The target was Ribonuclease III from Massarineae.

Target sequence: MENRITKVSDIFGYVFDDKMRCIEALQMDGQPLYLDGSWVNVPKNNRLAVLGDAILDATLCKLWYRASDAYGPRPARDWSSARNEVLGNGALYVRGESLGLGPLILVNLGHGNGPVSPKMMATTFEAMFGAIYMDGGEEAVLKTVKYLGLDNHPSLMVT

Starting minibinder: QNLGEFFSSSNPAQRESLADAFVSQLRNGLITEEEARRALRQLSESDLAEFERLVEEALRRAQ

Predicted starting complex, target first:
Amino acid sequence: MENRITKVSDIFGYVFDDKMRCIEALQMDGQPLYLDGSWVNVPKNNRLAVLGDAILDATLCKLWYRASDAYGPRPARDWSSARNEVLGNGALYVRGESLGLGPLILVNLGHGNGPVSPKMMATTFEAMFGAIYMDGGEEAVLKTVKYLGLDNHPSLMVT
Amino acid sequence: QNLGEFFSSSNPAQRESLADAFVSQLRNGLITEEEARRALRQLSESDLAEFERLVEEALRRAQ
Repeated sequence: MENRITKVSDIFGYVFDDKMRCIEALQMDGQPLYLDGSWVNVPKNNRLAVLGDAILDATLCKLWYRASDAYGPRPARDWSSARNEVLGNGALYVRGESLGLGPLILVNLGHGNGPVSPKMMATTFEAMFGAIYMDGGEEAVLKTVKYLGLDNHPSLMVT
Repeated sequence: QNLGEFFSSSNPAQRESLADAFVSQLRNGLITEEEARRALRQLSESDLAEFERLVEEALRRAQ
């Protein structure tokens, strides 16, 4: 488990104060885990994913609100496009796969050894931001957004 | 908590899921063979017999 947590911290550029937050974010099985000599209930990451989706939206939406180009502030349609291009399930899947997140996700035995689905990846990616928010607040979320380059979109910048 | 406590308090569906989780964690290196043997010693004699059957079924499904 420690090796898995270290790899997640390297991927997201964030070191958890409470390692249980990281473990819950990876949990798609929902069964007890063996941790430090005991069996511990660890819930599925679906509730953390709901939180993480909202926090990612708010964090990036604030960047859009402050963004501008030569013609002034960015119109609302630019937020709708940027949101889909950066935070859409397809975009999160591609990014999570390129980061090597897939093998770190705790899946049930019935899933087998194949890659996780796009939905499983997007859910885990969002859950990780929910966990980072609960562990380190809005400042930690923003630092992770920048570390991953999730803010690297013309509609989220002053140009 | 230990494995025996989780197993004894579980219904049949939960017991099957616990056996699947045990197999998964052993295969993924989250538990060592020594930790697995230690966990099995926490089960009563009757519970161990049932758990081993469920583990064998889980191993067959995972092939």

Nothing was measured at the bench: all structures and all effects on binding are a model's predictions.

The first mutant changed the binder's Leu18 to Ala, Leu30 to Ala and Arg38 to Tyr, and it greatly underperformed the starting design in silico. The model could no longer place it reliably on the target. Leu18, in helix 2, had rested on the target's Pro32, and Leu30, in a loop, on the target's Met1, while Arg38 in helix 3 only grazed the target's Tyr34. Trimming the leucines may have removed useful nonpolar surface, although no substitution could be blamed individually.

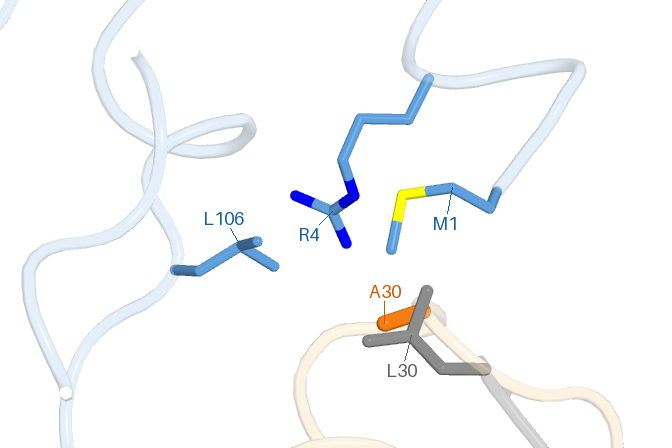
Leu30 to Ala near target Met1, Arg4 and Leu106, with the old side chain gray, the new one orange and the target's residues blue. Each close-up shows one of several predicted models, with close polar atoms joined by dashes; the text goes by what most predictions agree on, which may be fewer bonds.

Ser24 to Gln, in helix 2, gave a better predicted binder and became the current lead. Serine had simply lain against the target's Leu109. Glutamine kept that contact, added packing on target Asn108 and hydrogen-bonded to the backbone of target Val107 and Asn108. Its longer side chain apparently carried an amide to backbone groups beyond serine's reach.

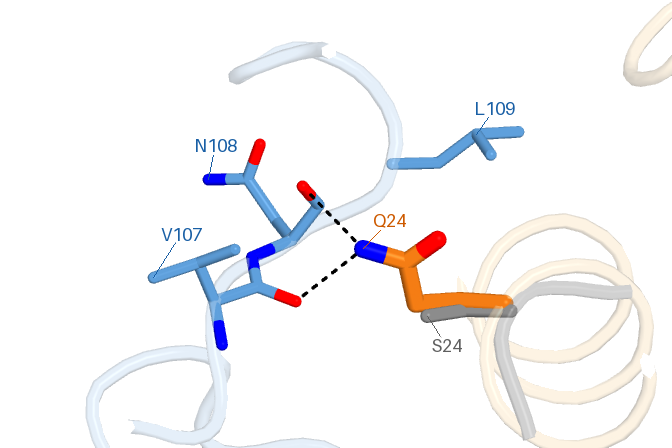
Ser24 to Gln, shown with target Val107, Asn108 and Leu109.

With Glu35 to Leu, in helix 3, the mutant was far less likely to bind than the current lead, by the model. Both side chains packed against the target's Tyr34, and binder Leu18 even gained contact with target Trp39. The contacts did not explain the loss.

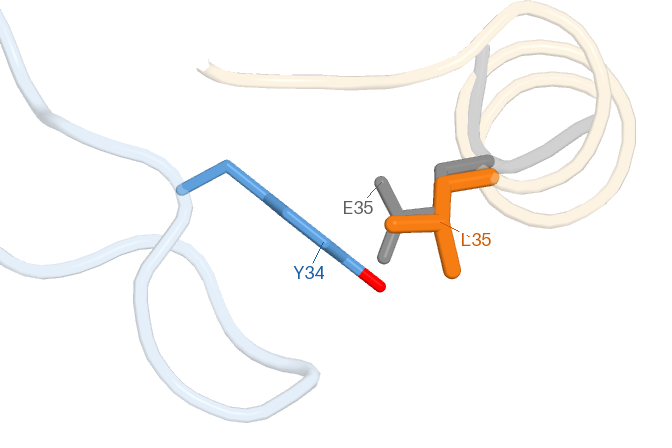
Glu35 to Leu beside target Tyr34.

The next mutant combined Leu3 to Met, Glu35 to Val and Arg38 to Tyr, and was a much poorer predicted binder. Methionine in helix 1 still lay on the target's Trp39, valine still met target Tyr34, and position 38 stayed peripheral. Binder Ser17 lost target Gln31, while Leu18, Leu30 and Ala39 picked up target Trp39, Arg4 and Tyr34, respectively. Given the previous result, removing Glu35 was a plausible cause.

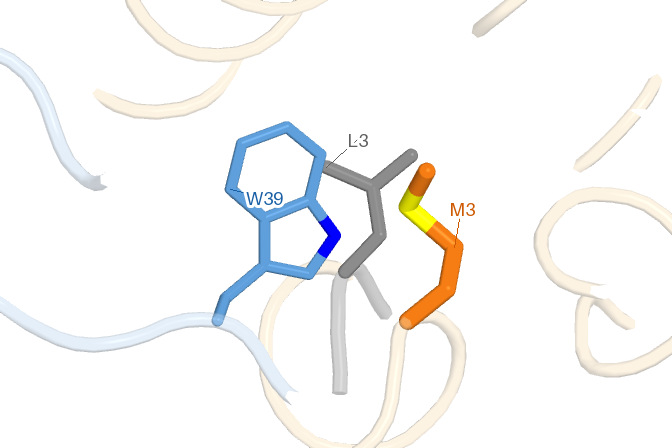
Leu3 to Met beside target Trp39.

Leu18 to Asn, Asp20 to Glu, Ala21 to Gln and Ala58 to Ser together underperformed badly in silico, leaving no dependable model of the complex. The first three positions, all in helix 2, had touched the target's Pro32, Leu109 and Gln31, respectively; Ala58 in helix 4 only skimmed target Leu109. Asparagine may have been too polar for its site, or the longer side chains may have crowded theirs.

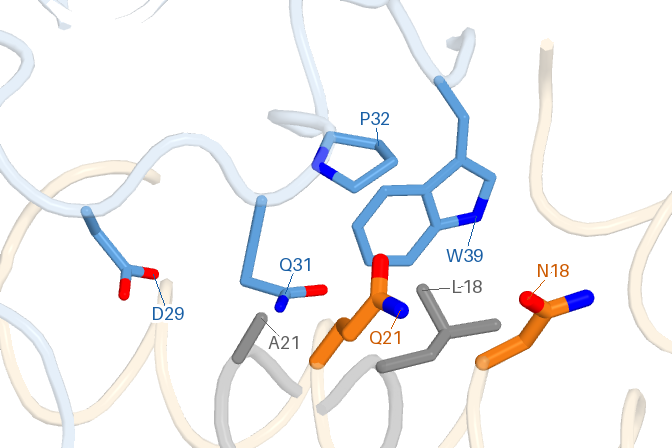
Ala21 to Gln and Leu18 to Asn, with target Asp29, Gln31, Pro32 and Trp39.

A mutant carrying Leu3 to Ala, Phe6 to Arg, Asp20 to Glu and Ile31 to Val was also much less likely to bind, by the model, and its position on the target was uncertain. Phe6 in helix 1 had covered the target's Pro32, Trp39 and Asn41. Leu3 had met target Trp39, Asp20 target Leu109, and the loop residue Ile31 target Tyr34. Putting a charge in place of a well-packed ring was one possible fault among several.

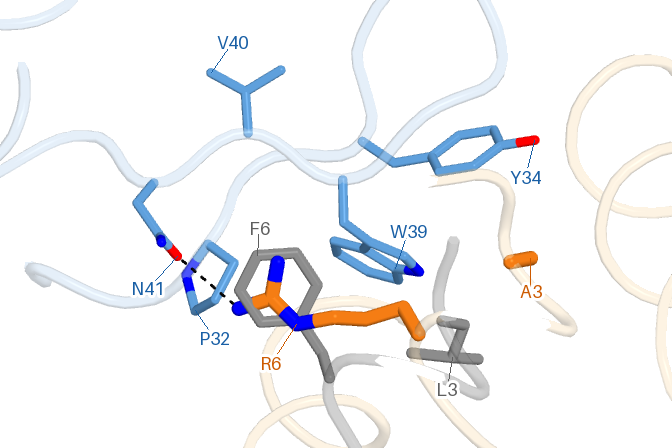
Phe6 to Arg and Leu3 to Ala, with target Pro32, Tyr34, Trp39, Val40 and Asn41.

Gln25 to Thr alone made a far poorer predicted binder, for which no credible complex emerged. From helix 2, glutamine had hydrogen-bonded to the backbone of the target's Pro32 and Tyr34 while leaning on target Leu33. Threonine is polar too, but its short, branched side chain lacks an amide and probably could not bridge those backbone groups.

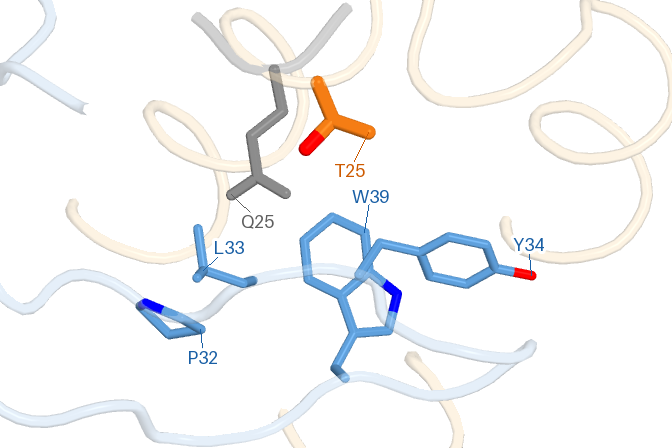
Gln25 to Thr, shown with target Pro32, Leu33, Tyr34 and Trp39.

Changing Leu3 to Lys, Phe6 to Met and Arg38 to Met produced a mutant that underperformed by a wide margin in silico. Its placement was unreliable, so new contacts could not be read. Both helix 1 residues had packed on the target's Trp39, and a charged lysine and a flexible methionine may have been poor replacements there. Arg38 had had little direct contact to lose.

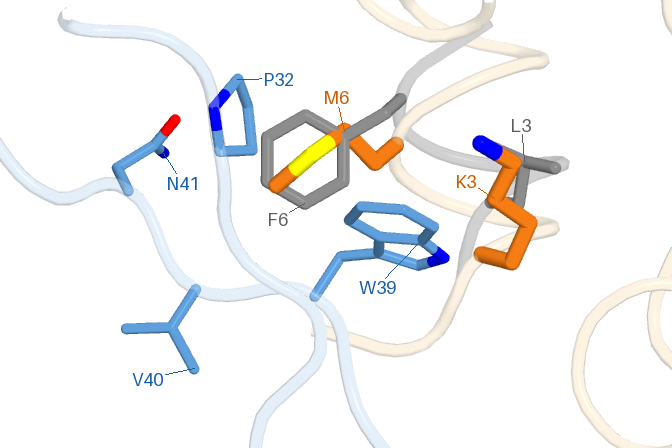
Phe6 to Met and Leu3 to Lys, with target Pro32, Trp39, Val40 and Asn41.

The single substitution Asp20 to Phe left the design far less likely to bind, by the model. Aspartate had sat against the target's Leu109, which might seem a natural partner for an aromatic ring, yet the mutant had no convincing bound arrangement. Both Asp20 to Glu mutants had also fared badly, suggesting limited room here, though they carried other changes.

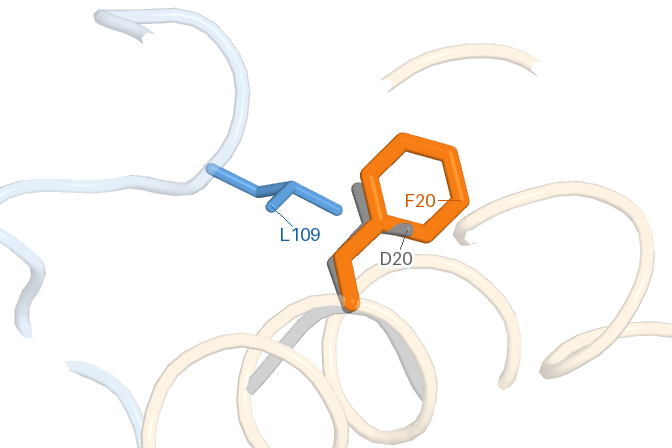
Asp20 to Phe beside target Leu109.

Ser17 to Thr, Gln25 to Glu, Glu35 to Arg and Arg38 to Ile yielded a much poorer predicted binder that the model could not position with confidence. Ser17 in helix 2 had touched the target's Gln31, and the charge reversal at 35 fell beside target Tyr34. Glutamate at 25 resembles glutamine in shape, but its charged carboxylate cannot donate a hydrogen bond to a backbone carbonyl, which may have contributed.

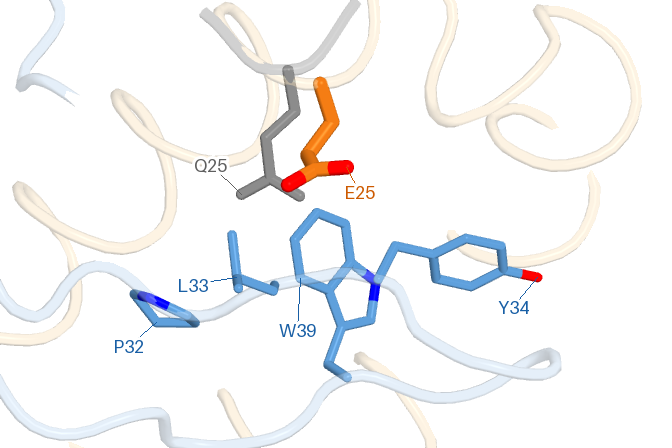
Gln25 to Glu, shown with target Pro32, Leu33, Tyr34 and Trp39.

The combination of Phe6 to Tyr, Ser17 to Gln, Gln25 to Leu and Gln42 to Met strongly underperformed the current lead in silico. Tyrosine kept the ring's packing and added a hydrogen bond to the target's Asn41. Binder residues 17 and 21 shifted from target Gln31 to Pro32, and position 42 stayed off the interface. Leu25 packed on target Leu33 and Trp39 but could not make the backbone hydrogen bonds, a loss that probably outweighed the added packing.

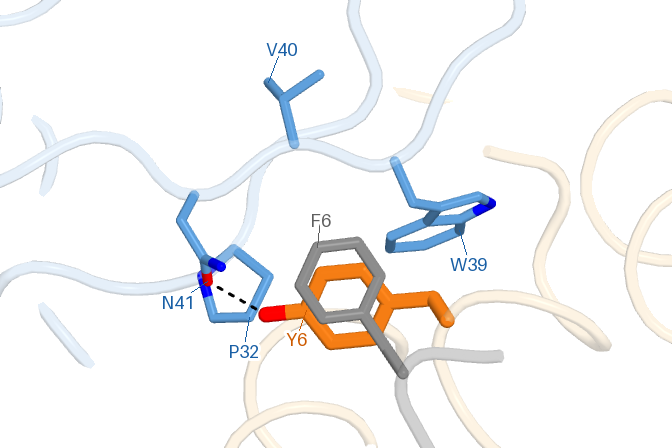
Phe6 to Tyr, shown with target Pro32, Trp39, Val40 and Asn41.

A mutant with Gln25 to Asn, Asn28 to Leu and Ala39 to Glu was more likely to bind, by the model, and became the current lead, retaining Gln24. Asn25 preserved the hydrogen bonds to the backbone of the target's Pro32 and Tyr34 and packed on target Leu33 and Trp39, so a shorter amide could serve. Position 28 in helix 2, formerly just brushing target Arg4, now set a leucine against target Leu106. In helix 3, Glu39 lay on target Tyr34 and hydrogen-bonded to target Trp39, which alanine had scarcely reached. Binder Ser17 and Ala21 lost target Gln31. The three substitutions shared the credit for the net gain.

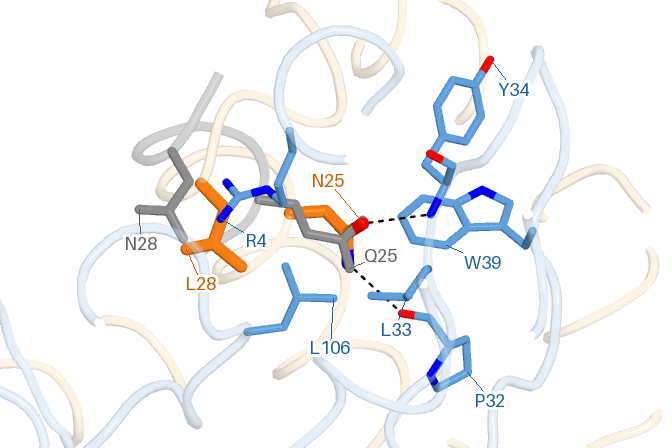
Gln25 to Asn and Asn28 to Leu, with target Arg4, Pro32, Leu33, Tyr34, Trp39 and Leu106.

Tried by itself, Phe6 to Tyr performed about as well as the current lead in silico and was not kept. The ring still covered the target's Pro32, Trp39 and Asn41, and the hydroxyl again allowed a hydrogen bond to Asn41. Such a bond may do little more than replace one with water.

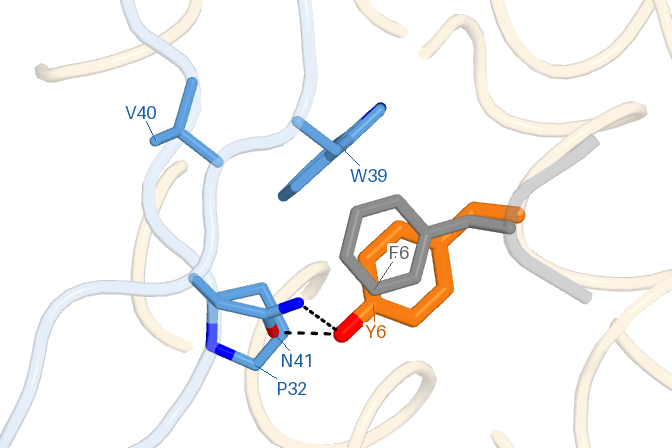
Phe6 to Tyr as a lone substitution, with target Pro32, Trp39, Val40 and Asn41.

Leu3 to Ala, Phe6 to Tyr, Leu18 to Phe and Leu40 to Arg together outperformed the current lead in silico, and all four were carried forward. Ala3 and Tyr6 no longer packed on the target's Trp39, though Tyr6 kept target Pro32 and hydrogen-bonded to target Asn41. Phe18 packed on that tryptophan, whereas Leu18 had rested on Pro32, and binder Ala21 regained target Gln31. Position 40 in helix 3 made no lasting contact before or after. The smaller residue at 3 may have made room for the ring at 18, but neither was tested alone.

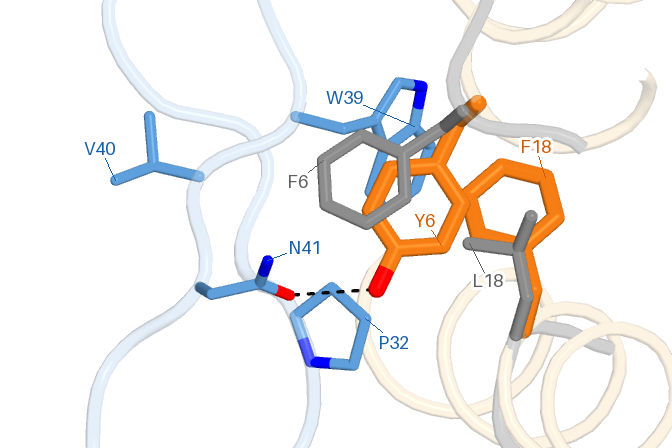
Phe6 to Tyr and Leu18 to Phe, with target Pro32, Trp39, Val40 and Asn41.

Phe18 to Leu, Gln24 to Ala and Ile31 to Leu made a poorer predicted binder. Leu18 still reached the target's Trp39, and Leu31, like isoleucine, touched target Tyr34 and Trp39. Ala24, however, gave up the hydrogen bonds to the backbone of target Val107 and Asn108, along with its packing there. Binder Tyr6 and Ala21 also lost packing on target Asn41 and Gln31, respectively. The missing amide was the likeliest cause, given its earlier benefit.

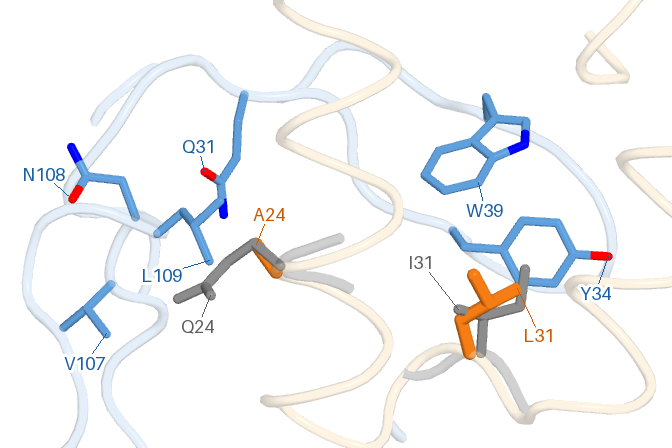
Gln24 to Ala and Ile31 to Leu, with target Gln31, Tyr34, Trp39, Val107, Asn108 and Leu109.

With Phe18 to Tyr, Gln24 to Glu, Asn25 to His and Arg27 to Val, all in helix 2, the mutant was far less likely to bind, by the model. No trustworthy complex was obtained. Phe18 had packed on the target's Trp39 and Arg27 on target Leu109, but the simultaneous removal of both amides that gripped the target's backbone offered the simplest interpretation.

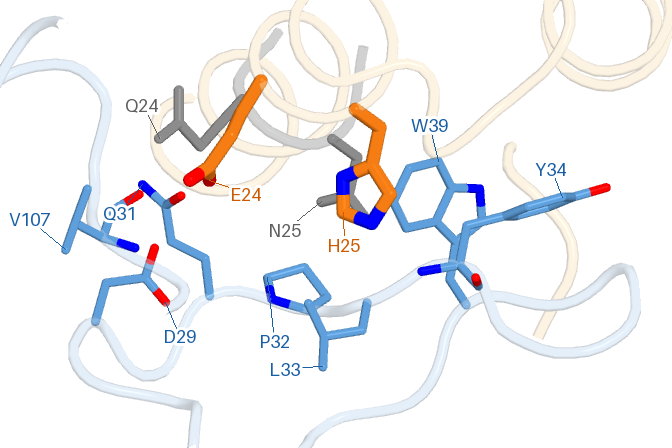
Asn25 to His and Gln24 to Glu, with target Asp29, Gln31, Pro32, Leu33, Tyr34, Trp39 and Val107.

Another mutant changed Asn2 to Val, Val23 to Asp, Gln24 to Leu and Ile31 to Leu, and it underperformed severely in silico. Position 2 stayed marginal, and Leu31 kept isoleucine's contacts. Leu24 packed on the target's Gln31 and Asn108 without the backbone hydrogen bonds. Target Leu109 lost its packing against binder residues 23, 24, 27 and 62, perhaps partly because aspartate had replaced a nonpolar neighbor. New hydrogen bonds from binder Gln1 to target Ser38, and from Arg27 to target Asn108 and Gly110, evidently did not compensate.

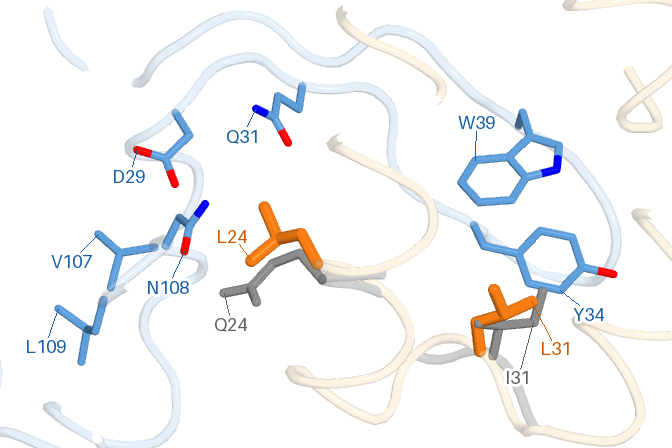
Gln24 to Leu and Ile31 to Leu, with target Asp29, Gln31, Tyr34, Trp39, Val107, Asn108 and Leu109.

Gln1 to His, Ala3 to Val, Phe18 to Val and Glu39 to Lys resulted in a much poorer predicted binder. The target's Trp39 lost its backbone hydrogen bond with binder residue 1, its packing with residue 18 and its hydrogen bond with residue 39. Binder Tyr6 also came away from target Pro32 and Asn41. Val3 now packed on target Tyr34 and Trp39, but this and other new packing apparently could not replace those interactions.

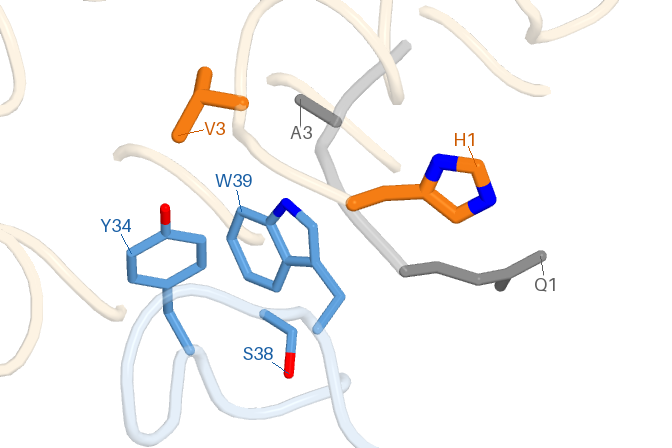
Gln1 to His and Ala3 to Val, with target Tyr34, Ser38 and Trp39.

A mutant bearing Ala3 to Leu, Leu28 to Gln and Leu30 to Tyr was less likely to bind than the current lead, by the model. Leu3 hardly reached the target's Trp39. Tyr30 kept target Met1, extended to target Leu33 and Leu106, and hydrogen-bonded to target Arg4. Gln28, however, lost leucine's packing on Leu106 and its backbone hydrogen bond to Arg4, and binder Gln24 let go of target Asn108. Those losses may have outweighed what the tyrosine added.

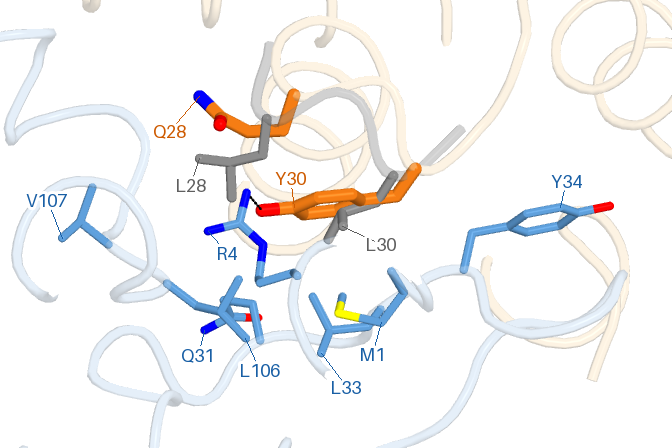
Leu30 to Tyr and Leu28 to Gln, with target Met1, Arg4, Gln31, Leu33, Tyr34, Leu106 and Val107.

The best design overall therefore carried Leu3 to Ala, Phe6 to Tyr, Leu18 to Phe, Ser24 to Gln, Gln25 to Asn, Asn28 to Leu, Ala39 to Glu and Leu40 to Arg. It far outperformed the starting design in silico, and its interface was modelled with confidence.

Final sequence: QNAGEYFSSSNPAQRESFADAFVQNLRLGLITEEEARRERRQLSESDLAEFERLVEEALRRAQ

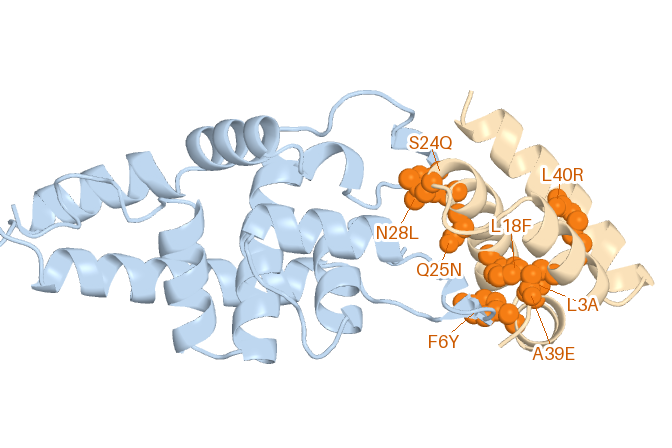
The final complex, with the target pale blue, the binder pale orange and the side chains that differ from the start as orange spheres.

Above all, the predictions favored neighboring amides on helix 2 that hydrogen-bond to the target's backbone: Gln24 to target Val107 and Asn108, and Asn25 or Gln25 to target Pro32 and Tyr34. Around the target's Trp39 they favored nonpolar packing from Phe18, Phe22 and Ile31, with hydrogen bonds from Glu39 and the backbone of Gln1. Position 6 suited phenylalanine or tyrosine against target Pro32, and position 28 a leucine against target Leu106, although the support for Phe18, Leu28 and Glu39 came only from combined substitutions. Target Leu109 was best served by Asp20, Val23, Gln24, Arg27 and Ala62.

The predictions argued against removing either amide, enlarging Asp20 or replacing Glu35 beside target Tyr34. A nonpolar target residue did not necessarily call for a nonpolar partner, and extra contacts elsewhere did not rescue mutants that had lost the backbone hydrogen bonds at binder position 24 or 25.